Researcher: An aspartate followed by threonine and glycine, the hallmark of aspartic proteases, marks this site on a peptidase A2 domain-containing protein from Thermomonosporaceae. The binder is a nanobody, and numbering runs sequentially along each chain.

Target: MSWNRIARVLAPAAVAAALAGSACVDNAEIVPAARSTHASVVTPAHRAAAADAVTVPLRIINRDGATIVLVPVSVNGYGPYEFILDTGASSSSVDRRLADRLGLPETGQSANVRGVGGTTVAPMVRLREWRVGGRPLRSRTLVVTDVGDDRVSGLLGSDELRRFGKVTVDYSRQRLVLHGA

Starting nanobody: QVQLQESGGGLVQAGGSLRLSCAASGHTSIVKGMGWFRQAPGKEREFVGAITIVFGKTSYADSVKDRFTISRDNAKNTVYLEMNNLKPEDTAVYYCAARRSFSGFGIGPEDYAYWGQGTQVTVSS

In silico complex, binder last:
């Protein structure tokens, strides 16, 4: 087999790698409120964007040259639980231990994982609601995964994050700002 | 961008041992996990094993489980594959790969964004 064939097999998908560059500016940004009609009849130009924006504390782990960003997420009113903010993940997921602890029902649907000897399936579970910073997330089913640490409850991926329009990660202040939705 | 360089390949007798190294350089802070794959002549590339960075969870293909061990040097950006009780069917080019996301299960090549050039392992009978 030539290396060109290896390269073609390896070159999928370029990657939603743009997400490495999604290391946002270091500072949280609050969008100013829209202004009203009269300067002298003061309805103060409001913090409409501030009313829409939510700031969420993060926990950031730097170890051995790698960075993991953890966000607090509630599931079915319980929590918060720490999820990895994984902008390189196109789909969000929940760790098996949290799914078991909360008794999340399996949907009967599965995600297929292709491998060399065939296809492996991962179960999907249903949840009634989940939130970050008080803002509802939209998915009602999540793939069950194994993140490899007891303290981590799942992945919050780009499928949910893109719904906020603009998302800012401030590494220096350890804050996540969700601007829209 | 991340560069990966494998080393430690060579010729070894059946039943022997070999340790491969994979050194990562460049923008390594985006690397969430490292994997080993292999490809024998006339066969498709297959998953050998993987390790997550930070958390250190390892996983292995059934064909190498209990014979191969993946470890990481905490002070270096280097991952090792210790191969024990080698068999002629372990003969292959071994590739190191790096992923930047926890998405997927880490057993498919599509989960990995960066690849080394490979190192040959030959196990004689």
């Amino acid at each position: 087999m030539s290396w060109n064939r290896i390269a073609r097999v390896l070159a999928p998908a370029a990657v939603a790698a743009a997400l490495a560059g999604s290391a946002c500016v270091d500072n949280a940004e609050i969008v100013p409120a829209a202004r009203s009609t009269h300067a002298s009849v003061v309805t103060p130009a409001h913090r409409a964007a501030a009313a829409d924006a939510v700031t969420v504390p993060l926990r950031i782990i730097n170890r051995d040259g790698a960075t993991i960003v953890l966000v607090p997420v509630s599931v079915n009113g319980y929590g918060p639980y720490e999820f990895i903010l994984d902008t390189g993940a196109s789909s969000s997921s929940v760790d098996r231990r949290l799914a078991d602890r909360l008794g999340l029902p399996e949907t009967g649907q599965s995600a297929n994982v292709r491998g060399v000897g065939g296809t492996t399936v991962a179960p999907m579970v249903r949840l009634r609601e989940w939130r970050v910073g008080g803002r509802p997330l939209r998915s009602r089913t999540l793939v069950v995964t194994d993140v490899g640490d007891d303290r981590v409850s799942g992945l919050l991926g780009s499928d949910e994050l893109r719904r906020f329009g603009k998302v800012t990660v401030d590494y220096s202040r350890q804050r996540l700002v969700l601007h829209g939705a | 961008q991340v560069q990966l360089q494998e080393s430690g390949g060579g010729l070894v007798q059946a039943g022997g041992s070999l340790r491969l190294s994979c050194a990562a350089s460049g923008h390594t802070s985006i690397v969430k996990g490292m994997g080993w794959f292999r490809q024998a002549p006339g066969k498709e590339r297959e998953f050998v094993g993987a390790i997550t960075i930070v958390f250190g969870k390892t996983s292995y293909a059934d064909s190498v489980k209990d014979r191969f061990t993946i470890s990481r040097d905490n002070a270096k950006n280097t991952v090792y594959l210790e191969m024990n009780n080698l068999k002629p069917e372990d003969t292959a080019v071994y590739y190191c790969a790096a992923r930047r996301s926890f998405s997927g299960f880490g057993i498919g090549p599509e989960d990995y964004a960066y690849w080394g050039q490979g190192t040959q392992v030959t196990v004689s009978s």

What happens with K57S in the binder's CDR2 and I107L in CDR3?

Modeller: Every structure and binding outcome here is a computational prediction, not a measurement. The starting nanobody has no reliable pose, so neither old residue has known contacts. Predicted affinity falls. The mutant also fails to settle, leaving the drop unexplained, and the start remains the working design.

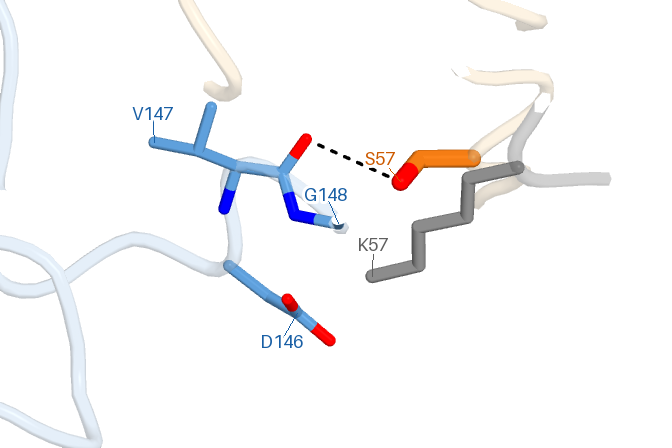
K57S is shown near target D146, V147 and G148, with the old side chain gray, the new one orange and target residues blue. Only one of the repeated predictions is pictured each time, with dashes for its possible hydrogen bonds; the text follows the consensus of the predictions, so the two can differ.

Researcher: What about F55Y, adding a hydroxyl to a CDR2 ring?

Modeller: F55 has no assignable partner, and predicted affinity drops. With the pose still uncertain, I cannot say what the hydroxyl meets. Phenylalanine stays.

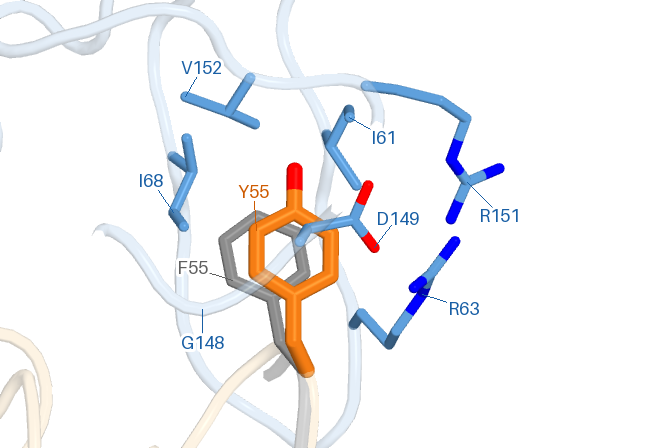
F55Y is shown near target R63, I68 and D149, with the old binder laid onto the new pose.

Researcher: And E110Y in CDR3?

Modeller: This trades an acid with no known contacts for an aromatic ring. Predicted affinity is essentially unchanged, no dependable pose emerges, and E110 is kept.

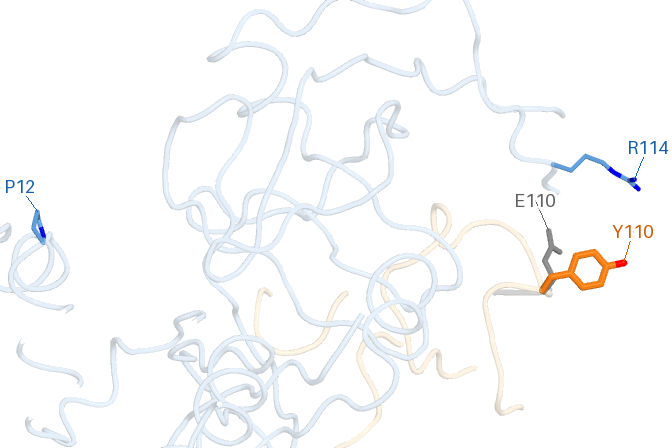
E110Y is shown near target P12 and R114.

Researcher: Suppose V54I in CDR2 comes with G108T in CDR3.

Modeller: Both add bulk where the contacts are unknown. Predicted affinity holds about level. The placement remains unresolved, and neither is adopted.

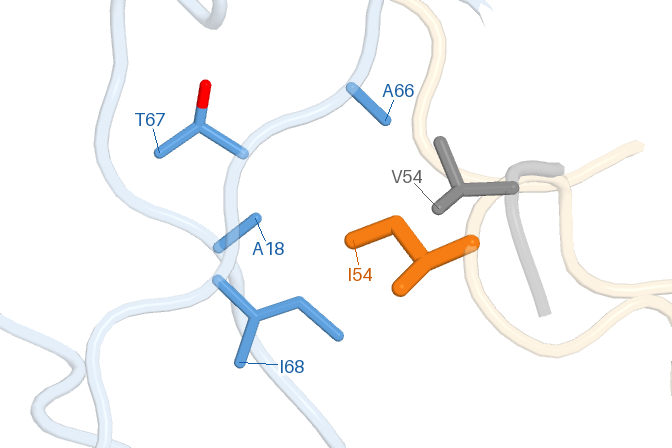
V54I is shown near target A66, T67 and I68, with the old binder laid onto the new pose.

Researcher: How about S29D in CDR1, F55W in CDR2, and R100K and A113P in CDR3?

Modeller: None of the old residues has an established partner. Together these lower predicted affinity. There is no trustworthy interface to explain why, and the start is still the working design.

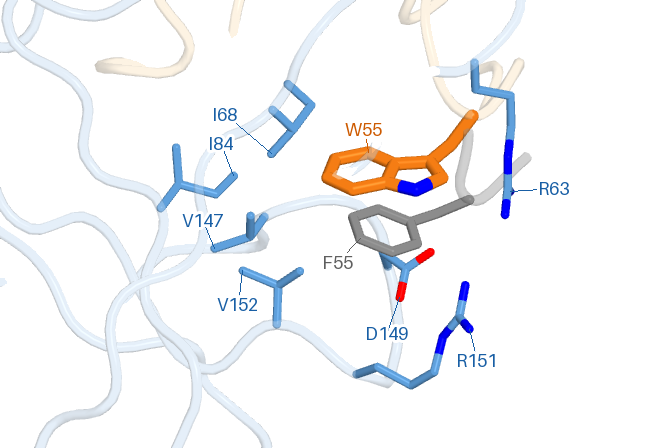
F55W is shown near target R63, I68 and I84.

Researcher: What of K32G in CDR1, T52I in CDR2, and G106E and I107L in CDR3?

Modeller: Again the old contacts are unknown. Predicted affinity rises sharply, and this becomes the working design. A pose now appears in which binder E106 hydrogen-bonds to target S90 and to the backbone of S90 and S91. Binder L107 grazes target R114, while G32 and I52 find no lasting partner. A carboxylate suits backbone amides and serine hydroxyls, so glutamate plausibly anchors the loop, though it is not tested alone.

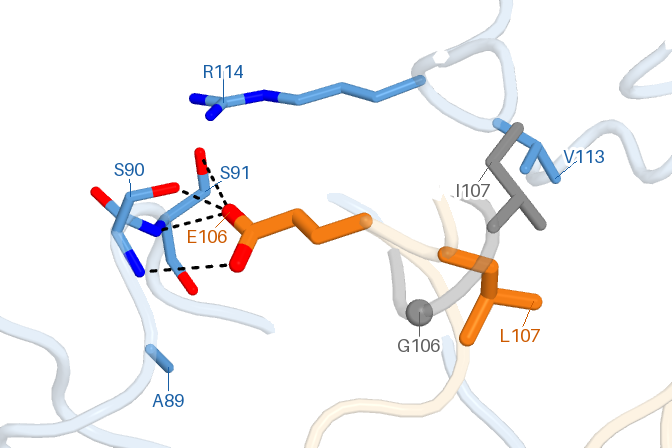
I107L and G106E are shown near target S90, S91 and R114, with the old binder laid onto the new pose.

Researcher: What follows from G104L and F105A, close by in CDR3?

Modeller: Binder G104 skims target T145, and F105 rests against target S91 and V143. The pair brings a large rise in predicted affinity and is carried forward. L104 lightly touches target V113 and D146, and A105 brushes target N112 through R114, V143 and T145. Binder E106 loses a hydrogen bond to target S90, but CDR2 gains contacts: I52 and K57 meet target V147, and F55 meets target R63. Removing the ring may let the nanobody seat more closely, although the leucine could also contribute.

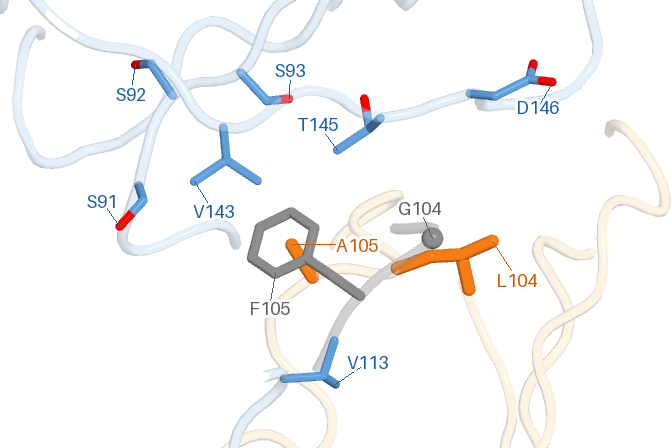
F105A and G104L are shown near target S91, V113, V143 and D146.

Researcher: Take I53A in CDR2 with S101Y in CDR3.

Modeller: Binder I53 lies against target W3. S101 hydrogen-bonds to target D86, the motif aspartate, and sits against G88 and A89. Predicted affinity falls steeply, and no clear pose survives. Tyrosine probably cannot put its hydroxyl where the short serine does, but the trimmed isoleucine may share the blame. The working design stands.

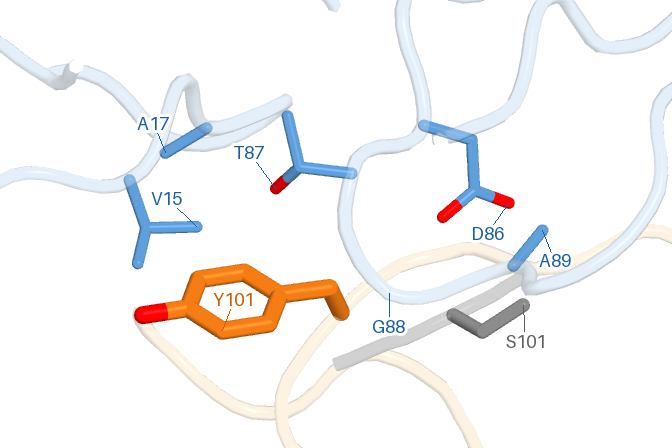
S101Y is shown near target D86, G88 and A89, with the mutant laid onto the earlier pose.

Researcher: What if E106G and L107I restore the starting residues there?

Modeller: Binder E106 sits against target A89 and S90, hydrogen-bonding to S91 and the backbone of both serines. L107 contacts target V113 and shares a backbone hydrogen bond with R114. The reversal cuts predicted affinity heavily and is dropped. G106 only grazes target V113, while I107 keeps its V113 contact without the backbone bond. The salt bridge from binder D111 to target R114 also goes. This suggests the original pair of substitutions helps secure CDR3, without separating their roles.

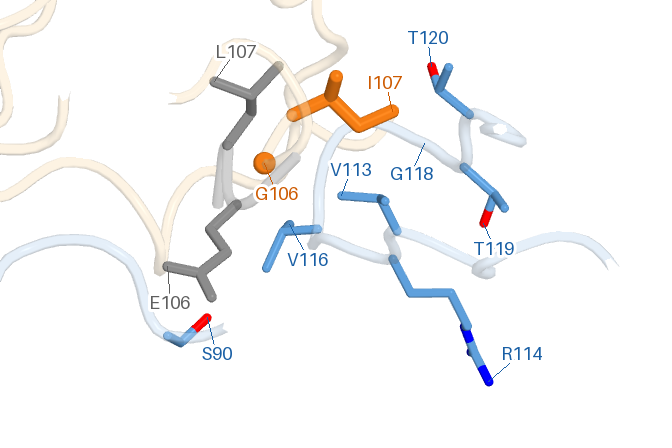
E106G and L107I are shown near target S90, V113 and R114.

Researcher: And I53F with A105D?

Modeller: Binder I53 touches target W3, and A105 sits lightly by target N112 through R114, V143 and T145. There is a large fall in predicted affinity, with no reliable pose, so neither is kept. Aspartate may be costly to bury beside those valines, or phenylalanine may crowd its surroundings.

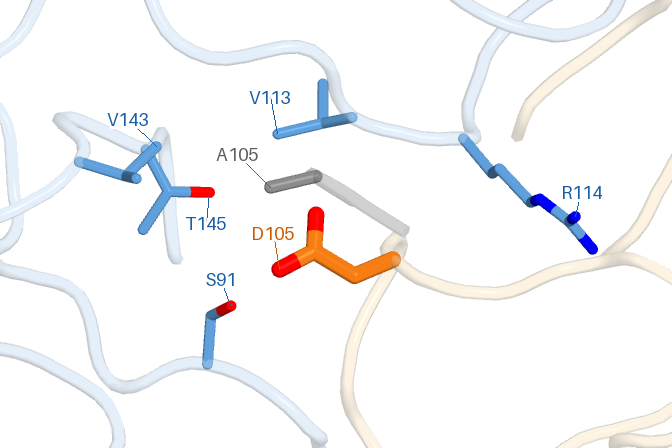
A105D is shown near target V113, R114 and V143.

Researcher: Consider S29Y, F102Y, E106D and L107Y together.

Modeller: Binder S29 skims target L19 and G65 through T67. In CDR3, F102 contacts target I84 and hydrogen-bonds through its backbone to D86, E106 holds the target serines, and L107 lies along target V113 and R114. Predicted affinity plunges and the pose becomes uncertain. Aspartate may be too short to reach the serines, and the tyrosines add hydroxyls or bulk near nonpolar groups. No single cause is isolated, and all are discarded.

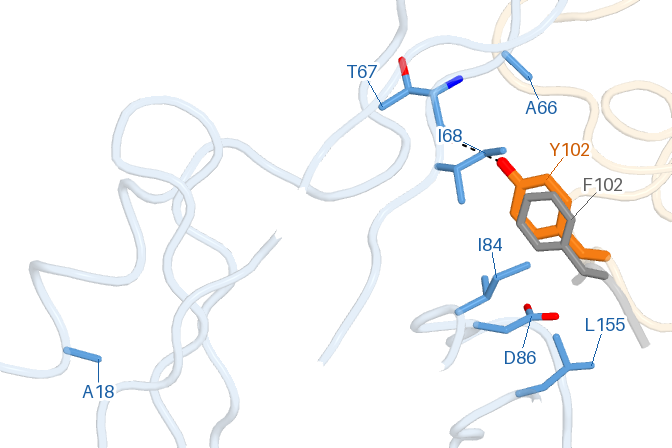
F102Y is shown near target I68, I84 and D86.

Researcher: What do G26I and V31A in CDR1 do alongside F55L and G108F?

Modeller: Binder G26 grazes target M1, and V31 touches target W3. F55 spreads over target R63, I68, I84, V147 and D149, while G108 makes a backbone hydrogen bond with target R114. This mutant falls far in predicted affinity and has no settled pose. Leucine may cover that broad patch less well than a ring, and a bulky residue at 108 could disturb the backbone pairing. The working design is unchanged.

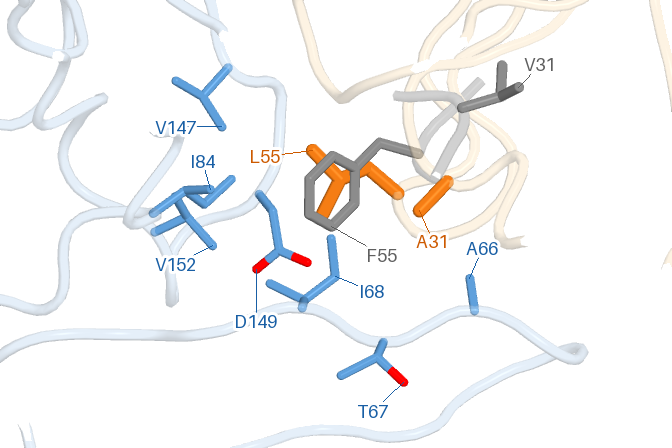
F55L and V31A are shown near target I68, I84 and V147.

Researcher: How do H27G, S29T, R99Q and S101H fare?

Modeller: In CDR1, H27 has no regular partner and S29 lightly meets target L19 and G65 through T67. In CDR3, R99 brushes target G88 and S101 bonds to target D86. Predicted affinity drops sharply, the pose is lost, and the set is rejected. Like the tyrosine mutant, this one puts a ring at 101, which suggests limited room beside the aspartate, though both carry other substitutions.

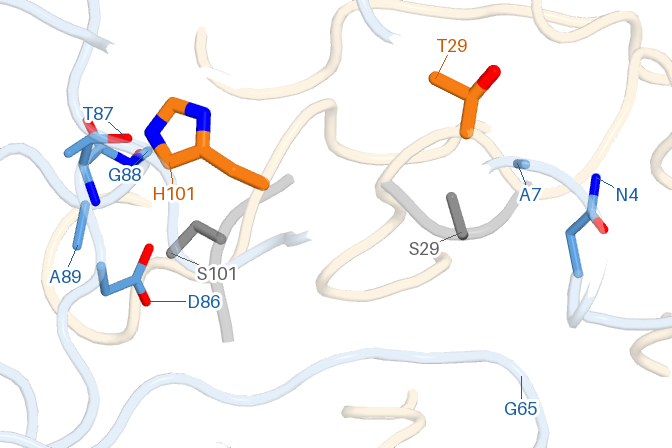
S101H and S29T are shown near target G65, D86 and G88, with the mutant laid onto the earlier pose.

Researcher: What about moving the CDR3 proline along, with P109L and E110P?

Modeller: Binder P109 makes no steady contact, and E110 only just reaches target R114. Predicted affinity ends up much lower, so the proline stays put. L109 gains contact with target V116, but P110 has no consistent partner. Binder D111 loses its salt bridge to target R114, V31 leaves target W3, and F55 leaves target R63. Proline restricts the backbone, so moving it probably reshapes the loop at a cost the new contact cannot repay.

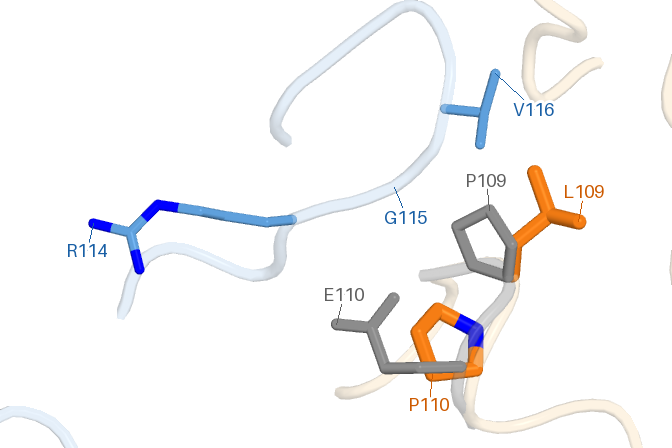
P109L and E110P are shown near target R114, G115 and V116.

Researcher: And I53P by itself?

Modeller: The CDR2 isoleucine rests on target W3. With proline, predicted affinity rises, and the mutant becomes the working design. P53 has no stable target contact, and the pose shifts so that binder A24, V31 and M34 also leave W3. Binder S29 gains a backbone hydrogen bond with target T67, F55 reaches target G148, and R99 bonds to the backbone of target G88. Proline may help indirectly by shaping CDR2. The W3 contact appears dispensable, which casts more suspicion on the partners of I53A and I53F earlier.

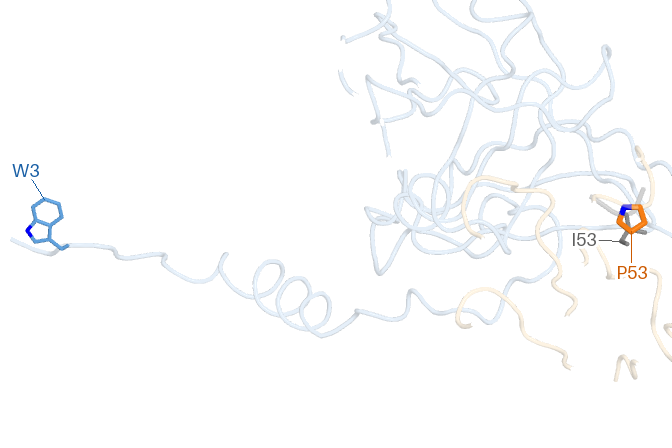
I53P is shown near target W3.

Researcher: What does I52R do next door?

Modeller: Binder I52 sits against target V147. This substitution alone sends predicted affinity far down and leaves no dependable pose. A long, charged side chain seems poorly suited to that nonpolar contact, even with target D146 nearby. Isoleucine is retained.

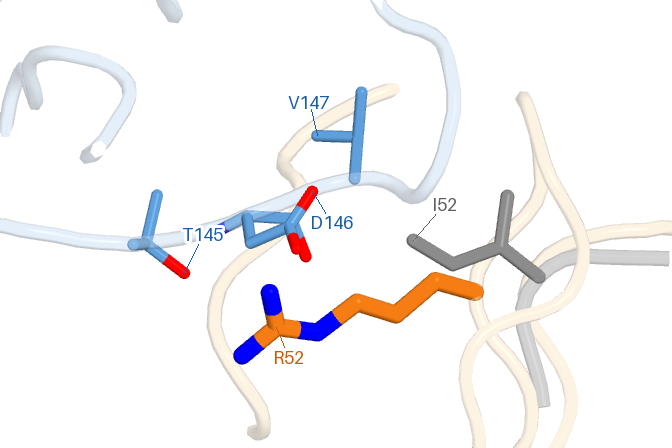
I52R is shown near target T145, D146 and V147, with the mutant laid onto the earlier pose.

Researcher: Take V54I with F102E, A105V and E106L.

Modeller: Binder V54 contacts target R63, A66 and I68. F102 lies on target I68 and I84, with its backbone bonded to D86. A105 pairs with the backbone of target R114, and E106 adds a salt bridge with R114 to its hold on the serines. The fall in predicted affinity is large, and the pose is unresolved. Glutamate at 102 would bring charge to a hydrophobic patch beside an aspartate, while leucine at 106 cannot make the polar side-chain bonds. Either could account for the loss, as could the added bulk at 54 and 105. None is kept.

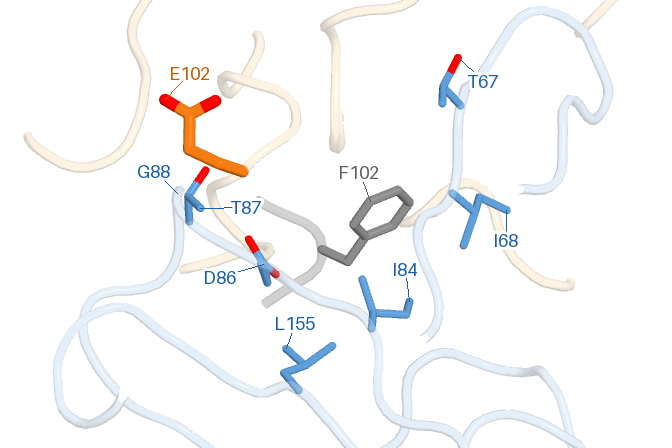
F102E is shown near target I68, I84 and D86, with the mutant laid onto the earlier pose.

Researcher: Which design comes out best overall?

Modeller: The one carrying K32G, T52I, I53P, G104L, F105A, G106E and I107L. Its predicted affinity is far above the start's, and its interface is confidently modelled.

Final nanobody: QVQLQESGGGLVQAGGSLRLSCAASGHTSIVGGMGWFRQAPGKEREFVGAIIPVFGKTSYADSVKDRFTISRDNAKNTVYLEMNNLKPEDTAVYYCAARRSFSLAELGPEDYAYWGQGTQVTVSS

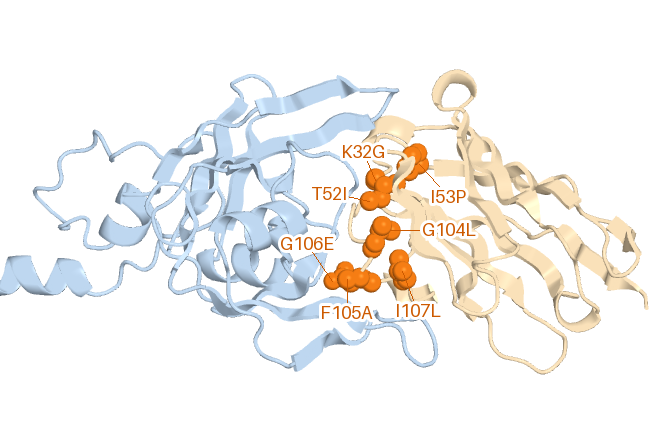
The final complex shows the target in pale blue, the binder in pale orange and side chains that differ from the start as orange spheres.

Researcher: So what does this target want from a binder?

Modeller: The predictions favor a CDR3 with a small hydroxyl at 101 for target D86, a nonpolar ring at 102 for target I68 and I84, and glutamate at 106 for target S90, S91 and R114. Alanine 105, leucine 107 and glycine 108 pair their backbones with target R114, which also forms a salt bridge with binder D111.

In CDR2, they favor isoleucine at 52 against target V147, proline at 53, and valine and phenylalanine at 54 and 55 over target R63 and I68. Binder K57 supplies a salt bridge to target D146. Around the edges, binder S29 meets target T67, and framework residues F47, D62 and N74 meet target V116, T119 and D64, respectively.

They argue most directly against arginine at 52. From combined substitutions, and so less certainly, they also discourage rings at 101, acids at 102 or 105, shortening or removing the glutamate at 106, and moving the proline at 109.